# Replacements in an antibody Fv against VPS28-1

The target is vacuolar protein sorting-associated protein 28 homolog 1 (VPS28-1) from Arabidopsis thaliana.

Target sequence: MEVKLWNDKREREMYENFAELYAIIKATEKLEKAYIRDLISPSEYETECQKLIVHFKTLSASLKDMVPNIERFAETYKMDCSAAVYRLVTSGVPATVEHRAAASASTSSSASVVAECVQNFITSMDSLKLNMVAVDQVYPLLSDLSASLNKLSILPPDFEGKIKMKEWLLRLSKMGASDELTEQQARQLHFDLESSYNSFMAALPNAGN

Starting Fv, numbered sequentially along each chain: VH: QVQLVQSGAEVKKPGASVKVSCKASGYTFKRYGINWVRQAPGQGLEWMGWISALEKYTDYAQKVQGRVTMTADTSTSTAYMDLRSLRSDDTAVYYCARDEGFLPYYGMDVWGQGTTVTVSS VL: DIVMTQTPLSLSVTPGQPASISCKSSQSLLHSDGKTYLYWYLQKPGQPPQLLIYEVSDRFSGVPDRFSGSGSGTDFTLKISRVEAEDVGIYYCMQSIKLPLTFGQGTKVEIK

This is the structural model for those sequences.
Amino acid sequence: MEVKLWNDKREREMYENFAELYAIIKATEKLEKAYIRDLISPSEYETECQKLIVHFKTLSASLKDMVPNIERFAETYKMDCSAAVYRLVTSGVPATVEHRAAASASTSSSASVVAECVQNFITSMDSLKLNMVAVDQVYPLLSDLSASLNKLSILPPDFEGKIKMKEWLLRLSKMGASDELTEQQARQLHFDLESSYNSFMAALPNAGN
Amino acid sequence: QVQLVQSGAEVKKPGASVKVSCKASGYTFKRYGINWVRQAPGQGLEWMGWISALEKYTDYAQKVQGRVTMTADTSTSTAYMDLRSLRSDDTAVYYCARDEGFLPYYGMDVWGQGTTVTVSS
Amino acid sequence: DIVMTQTPLSLSVTPGQPASISCKSSQSLLHSDGKTYLYWYLQKPGQPPQLLIYEVSDRFSGVPDRFSGSGSGTDFTLKISRVEAEDVGIYYCMQSIKLPLTFGQGTKVEIK
């Protein structure tokens, strides 16, 4: 009795989730095609696409054991949904959002990001000079600095300042919030910040443009 | 113990049909796909098709498309392969084999013992 | 359909000596997920096939370490470092990069 009811419910849920995955992929393909063909406004498209992406992420996580690869799922059922698979699996954001991000990365917001990086470098170095060495004081400073460095595309991918700050963040994450850097650690961090700041300034184009 | 047990040998005349059964035990039947593979005497292995036990979705090899029907009964954990309009070149040992995954890409980790089907006039 | 070509088709080996079987596919077996969908099976006399190697090089449970698989793209090799009497049978490679699943012609391994 109970085993029979339990099995029926689990079986129904598995089948319904699988059917829902199929439906989400199909619906996303139709939505992508409608957008490309100007049959839906960019605003309406973005709203509906976000709903599909959110639902897809929840559902694919729950089905991960049975369907570890969504592309293989689509191939098996001959769905012919390449736009949906790109949107849901590869991109993860609506086309409108993707286009705005690409345009922003290629335009002149770099100056404000450079200013943010400079501010974060100086704040971090000055805080150490003021003997602010507790983990809960230092970690937010390095986190803000690391985030700002990652926004700036003119830096090489292997910029030493990005690497060094990530290493310090990992080290601090293993310490207690009220733990303090040792004198040796604080000197090393200050040196690493200064070295990274000098390299950062050297990597910037000359003044003028 | 994961196991696939097939129905016994069959002797058929050309134009007849055969239905081979494959009973699964020791695992959750709906979580894994079932492939059917045949081997003519002295020949290699030939994939005939696959069925998703959960959805009953099938994919058949072109050579047997239109003559084969694969089904699954989740209440008895049994897969079936029905091959119609038999010809003498359908004489073979027919295997069912579980795919290691839900979809048919991850290798056939458990095989039935085989069912000999002889088609002779 | 992807054609799988094995060489040699027959192999006669002195016990304790190595054996090597080649498998070539008509298309790459590397999927965009980073996996290569190539499998090896052994069919001993009078038995159904059994899975030997999955995903090019990974031994299936219970398979002795004298069996090793290698290769990439379209060219694959199964090696037996020291052939034993129990290794006699027909070896098949199989692709599952796409349906229909296809096998090589088989390589019969015998003891001299």

All structures and effects on binding described here are computed estimates rather than measurements.

## Trial 1: Y to H at VH position 105

In simulations of the complex, the variant with Y to H at VH position 105 binds less favorably than the starting design. In CDR-H3, the tyrosine lies against target R72 and T76 and hydrogen bonds to T76. Histidine hydrogen bonds to both but rests only against R72, which suggests that the larger ring's coverage of T76 matters more than added polar contact. The starting design remains the running best.

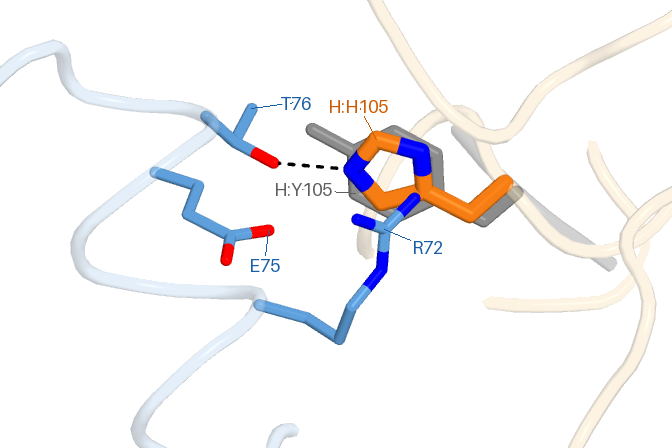
Y to H at VH position 105, with the old side chain in gray, the new one in orange, and target R72, E75 and T76 in blue. Dashes in these pictures mark polar contacts in a single prediction; the text counts only contacts that most of the models share.

## Trial 2: R to Y at VH position 31

Modeling suggests that, with R to Y at VH position 31, the binder loses affinity. Either side chain at this CDR-H1 position touches target M66. Elsewhere, VH L54 gains contact with target E11, while VH E55 loses its hydrogen bond and packing with target Y77. That indirect loss may explain the result, and arginine stays.

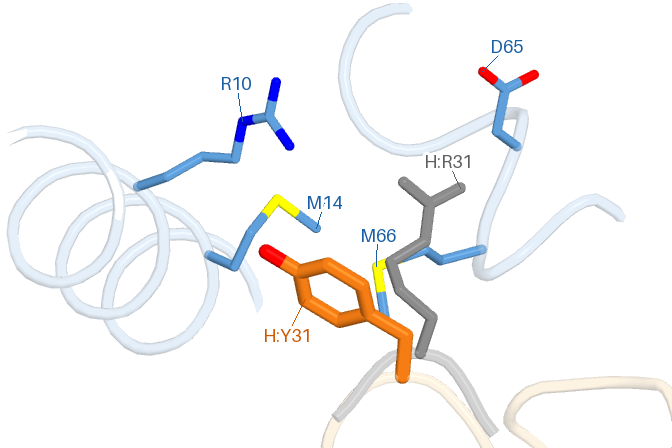
R to Y at VH position 31, with target R10, M14, D65 and M66.

## Trial 3: E to R at VH position 100

After E to R at VH position 100, the binder is predicted to hold the target more tightly than the running best does. Neither residue at this CDR-H3 position makes a lasting contact with the target, so contacts do not explain the gain. One possibility is that the charge reversal suits a site containing the acidic target residues D65, E71 and E75. The replacement is carried forward.

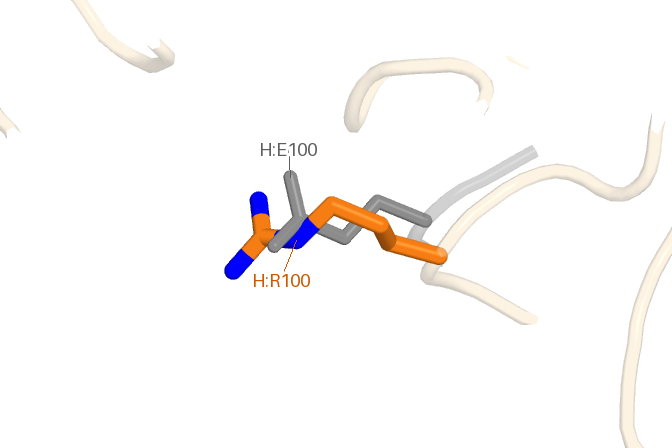
E to R at VH position 100, with no target residue close enough to draw.

## Trial 4: G to S at VH position 101, V to Y at VH position 110, D to N at VL position 58

With G to S at VH position 101, V to Y at VH position 110 and D to N at VL position 58, interaction with the target is expected to be disfavored. Unlike glycine, the CDR-H3 serine hydrogen bonds to the backbone of target M66, while the other two positions stay out of contact.

VH R31, VH Y106 and VL Y37 gain contact with target M14, P68 and R72, respectively, and VH L103 loses contact with target Y77. These changes do not single out a responsible replacement, and none is kept.

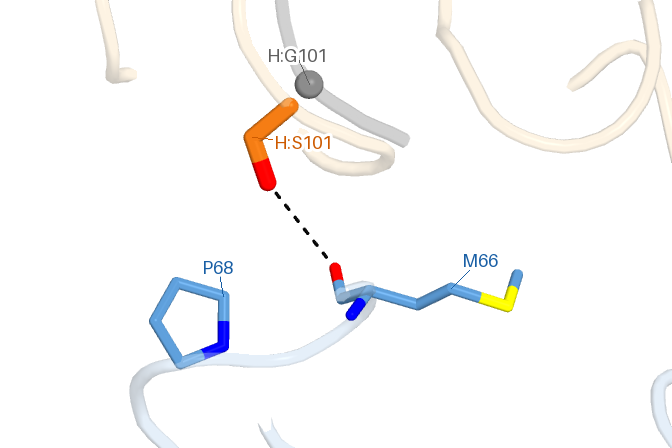
G to S at VH position 101, with target M66 and P68.

## Trial 5: K to Y at VL position 35

Introducing K to Y at VL position 35 is predicted to lower binding. This CDR-L1 position has no stable contact with the target before or after. Nearby, VL H31 newly touches target E75 and VL Y37 meets target R72, gains that leave the decline unexplained. Lysine stays.

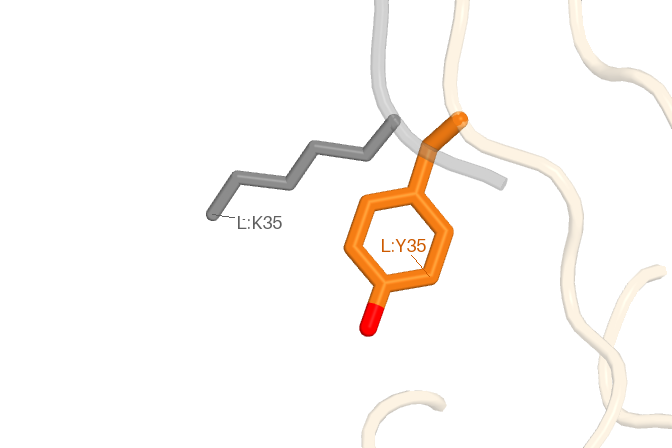
K to Y at VL position 35, with no target residue near enough to show.

## Trial 6: T to P at VH position 28, K to G at VH position 56, D to N at VL position 58

In the variant with T to P at VH position 28, K to G at VH position 56 and D to N at VL position 58, the modeled interaction is roughly preserved. These positions, in CDR-H1, CDR-H2 and CDR-L2, do not consistently engage the target in either form. VH R31 gains contact with target M14, while VH L103 loses contact with target Y77. The running best is unchanged.

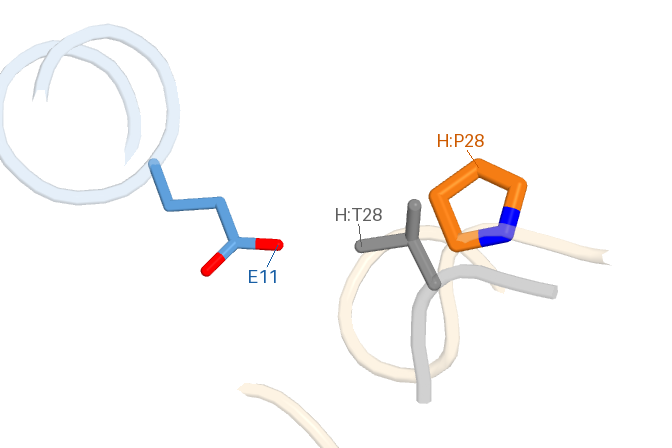
T to P at VH position 28, with target E11.

## Trial 7: K to R at VH position 30

In simulations, the variant with K to R at VH position 30 binds slightly more favorably than the running best. This CDR-H1 lysine forms a salt bridge with target E11 in the starting design but has no persistent contact in the running best. Arginine lies against target E11 and M14, and framework residue VH T74 gains hydrogen bonds to target N7 and E11. Arginine's longer reach and flat guanidinium group may fit this helix better. The replacement is carried forward.

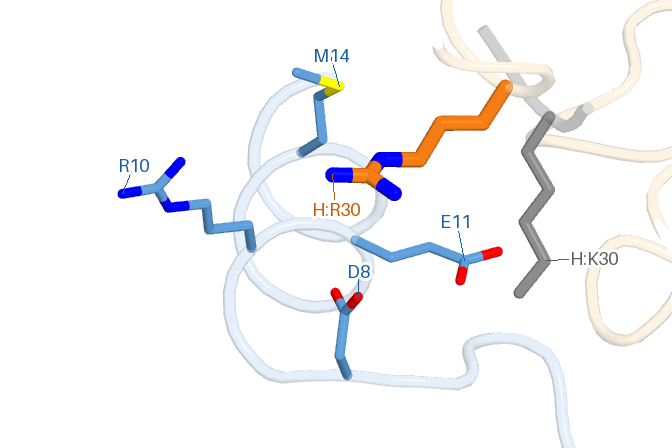
K to R at VH position 30, with target D8, R10, E11 and M14.

## Trial 8: K to G at VH position 56

Modeling suggests that, with K to G at VH position 56, the binder retains about the same affinity. Removing the lysine side chain ends a glancing contact with target L5. VH R30 now touches target L5 and W6 and hydrogen bonds to the L5 backbone, while VH T74 loses its hydrogen bonds and VH L54 leaves target M14. These changes may offset one another, and the variant is not adopted.

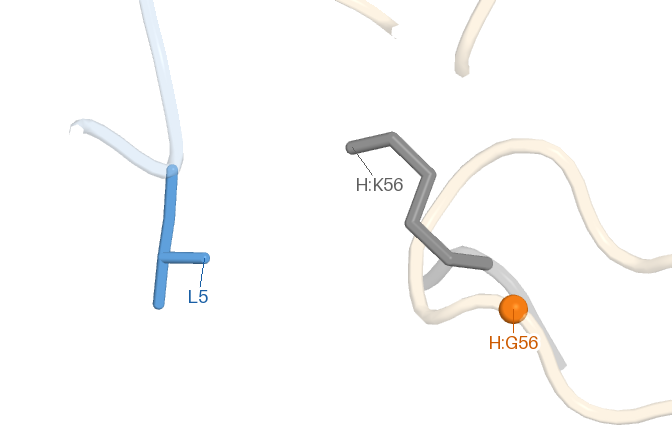
K to G at VH position 56, with target L5.

## Trial 9: W to Y at VH position 50

After W to Y at VH position 50, the binder is predicted to hold the target far more loosely than the running best does. The CDR-H2 tryptophan sits against target T76. The tyrosine variant cannot be placed reliably on the target, so its contacts are unknown. The larger indole may fill space or support neighboring loops in a way that tyrosine cannot. Tryptophan stays.

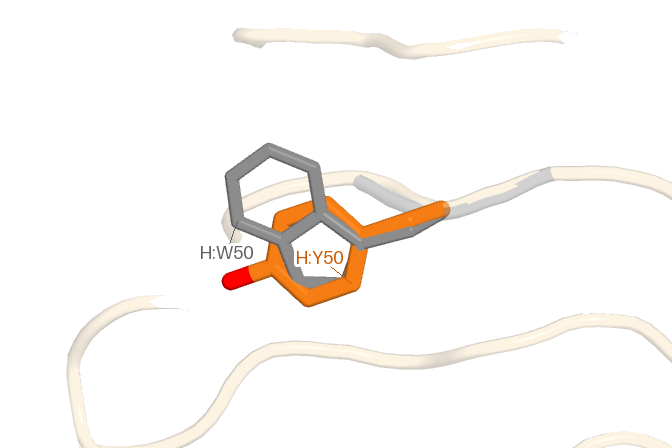
W to Y at VH position 50, with the old binder overlaid on the new pose and no target residue close enough to draw.

## Trial 10: D to N at VL position 58

With D to N at VL position 58, interaction with the target is expected to be essentially unaffected. Neither residue has a steady partner on the target, so removing this negative charge from CDR-L2 appears to matter little. Aspartate stays.

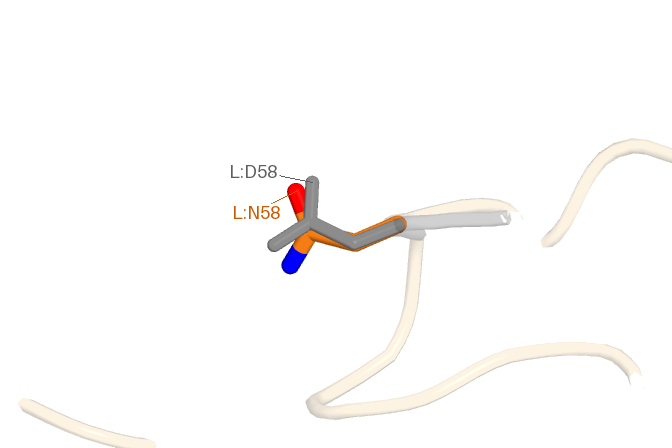
D to N at VL position 58, with no target residue within drawing distance.

## Trial 11: R to K at VH position 30, K to R at VL position 35, D to E at VL position 58

Introducing R to K at VH position 30, K to R at VL position 35 and D to E at VL position 58 is predicted to leave binding about the same. VH K30 forms a salt bridge with target E11 but lacks arginine's contact with target M14. VH R31 trades target M66 for a salt bridge with target D65, and the VH T74 hydrogen bonds disappear.

Both VL positions, previously out of contact, now reach another part of the target. VL R35 touches target L170 near the like charge of target K174, which grazes VL E58 and pairs with VL E55. This suggests a shifted pose with no net benefit, and none of the replacements is kept.

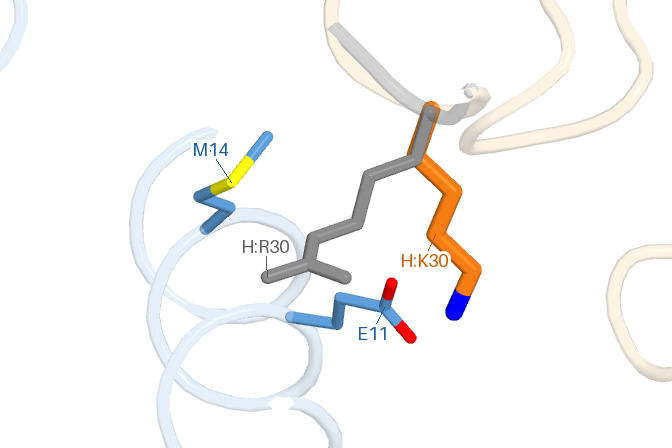
R to K at VH position 30, with target E11 and M14 and the old binder overlaid on the new pose.

## Trial 12: K to G at VH position 56, G to N at VH position 101

In the variant with K to G at VH position 56 and G to N at VH position 101, the modeled interaction is strengthened. The asparagine hydrogen bonds to the backbone of target D65, where glycine had no regular partner, and VH R30 gains a salt bridge with target E11. The faint contact of VH K56 with target L5 is lost, as are the VH T74 hydrogen bonds and the contact of VH L103 with target Y77.

Because the replacement at VH position 56 is neutral alone in trial 8, the asparagine is the likelier source of the gain, although the two may cooperate. Its short, neutral amide plausibly suits the target backbone here. Both replacements are carried forward.

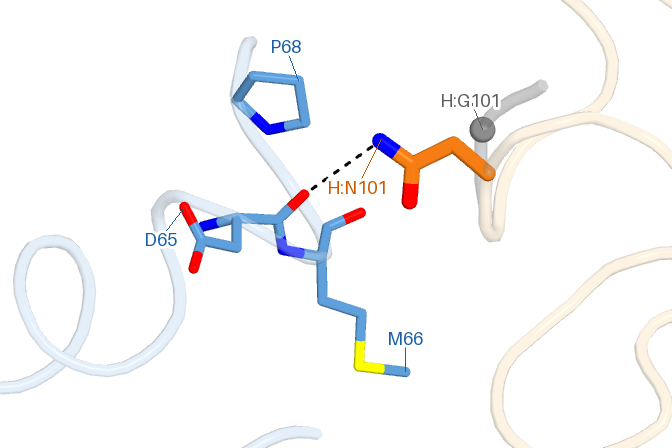
G to N at VH position 101, with target D65, M66 and P68.

## Trial 13: R to K at VH position 30, N to K at VH position 101, D to N at VL position 58

In simulations, the variant with R to K at VH position 30, N to K at VH position 101 and D to N at VL position 58 binds far less favorably than the running best. It replaces the residues that form the salt bridge with target E11 and the hydrogen bond to the target D65 backbone, and its pose is too uncertain to assign new contacts. A long, charged lysine at VH position 101 is a reasonable suspect, since the other replacements appear in neutral variants, but it is not tested alone. None is kept.

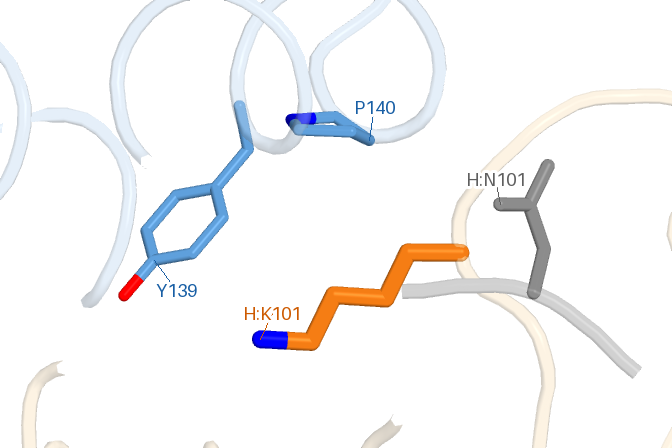
N to K at VH position 101, with target Y139 and P140 and the old binder overlaid on the new pose.

## Trial 14: D to N at VL position 58

Modeling suggests that, with D to N at VL position 58, the binder keeps roughly the affinity of the running best. As in trial 10, neither side chain settles against the target, and the replacement is not adopted.

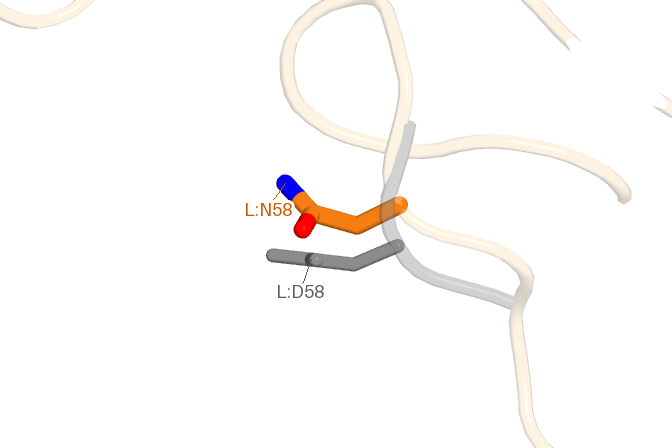
D to N at VL position 58, with no target residue near enough to show.

## The resulting design and what the predictions favor

The overall best design comes from trial 12 and is predicted to bind far better than the start, with a confidently modeled interface. Its replacements are all in VH: K to R at position 30, K to G at position 56, E to R at position 100 and G to N at position 101.

Final Fv: VH: QVQLVQSGAEVKKPGASVKVSCKASGYTFRRYGINWVRQAPGQGLEWMGWISALEGYTDYAQKVQGRVTMTADTSTSTAYMDLRSLRSDDTAVYYCARDRNFLPYYGMDVWGQGTTVTVSS VL: DIVMTQTPLSLSVTPGQPASISCKSSQSLLHSDGKTYLYWYLQKPGQPPQLLIYEVSDRFSGVPDRFSGSGSGTDFTLKISRVEAEDVGIYYCMQSIKLPLTFGQGTKVEIK

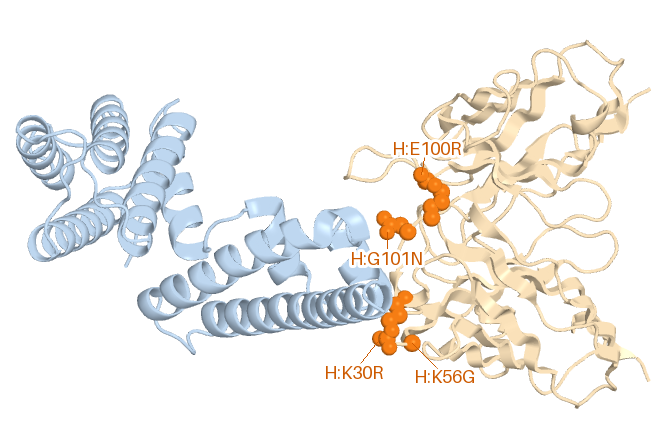
The whole final complex, with the target in pale blue, the binder in pale orange and side chains that differ from the start as orange spheres.

The predictions favor a core of large aromatic and aliphatic side chains against the target's helices. VH L54 and F102 together cover target Y15, F18 and M66, while VH W50, Y57, L103 and Y105 cover target R72, F73, T76 and Y77. Polar groups surround this core. VH E55 and D59 engage target Y77 and K78, VL S32 and D33 hydrogen bond to target E71 and N69, and VL S96 and I97 make backbone hydrogen bonds with target R72.

Around these contacts, the predictions favor arginine at VH positions 31 and 100 and, slightly, at position 30 beside target E11. They also favor asparagine at VH position 101, tested alongside glycine at position 56. A hydrogen bond to the target backbone is no guarantee, since the variant containing VH S101 makes one and still fares worse. VL position 58 appears to offer little.

The replacements to avoid are tyrosine at VH position 50 above all, histidine at VH position 105, and tyrosine at VH position 31 or VL position 35. Lysine at VH position 101 is probably unfavorable too, though that evidence comes only from a combined variant.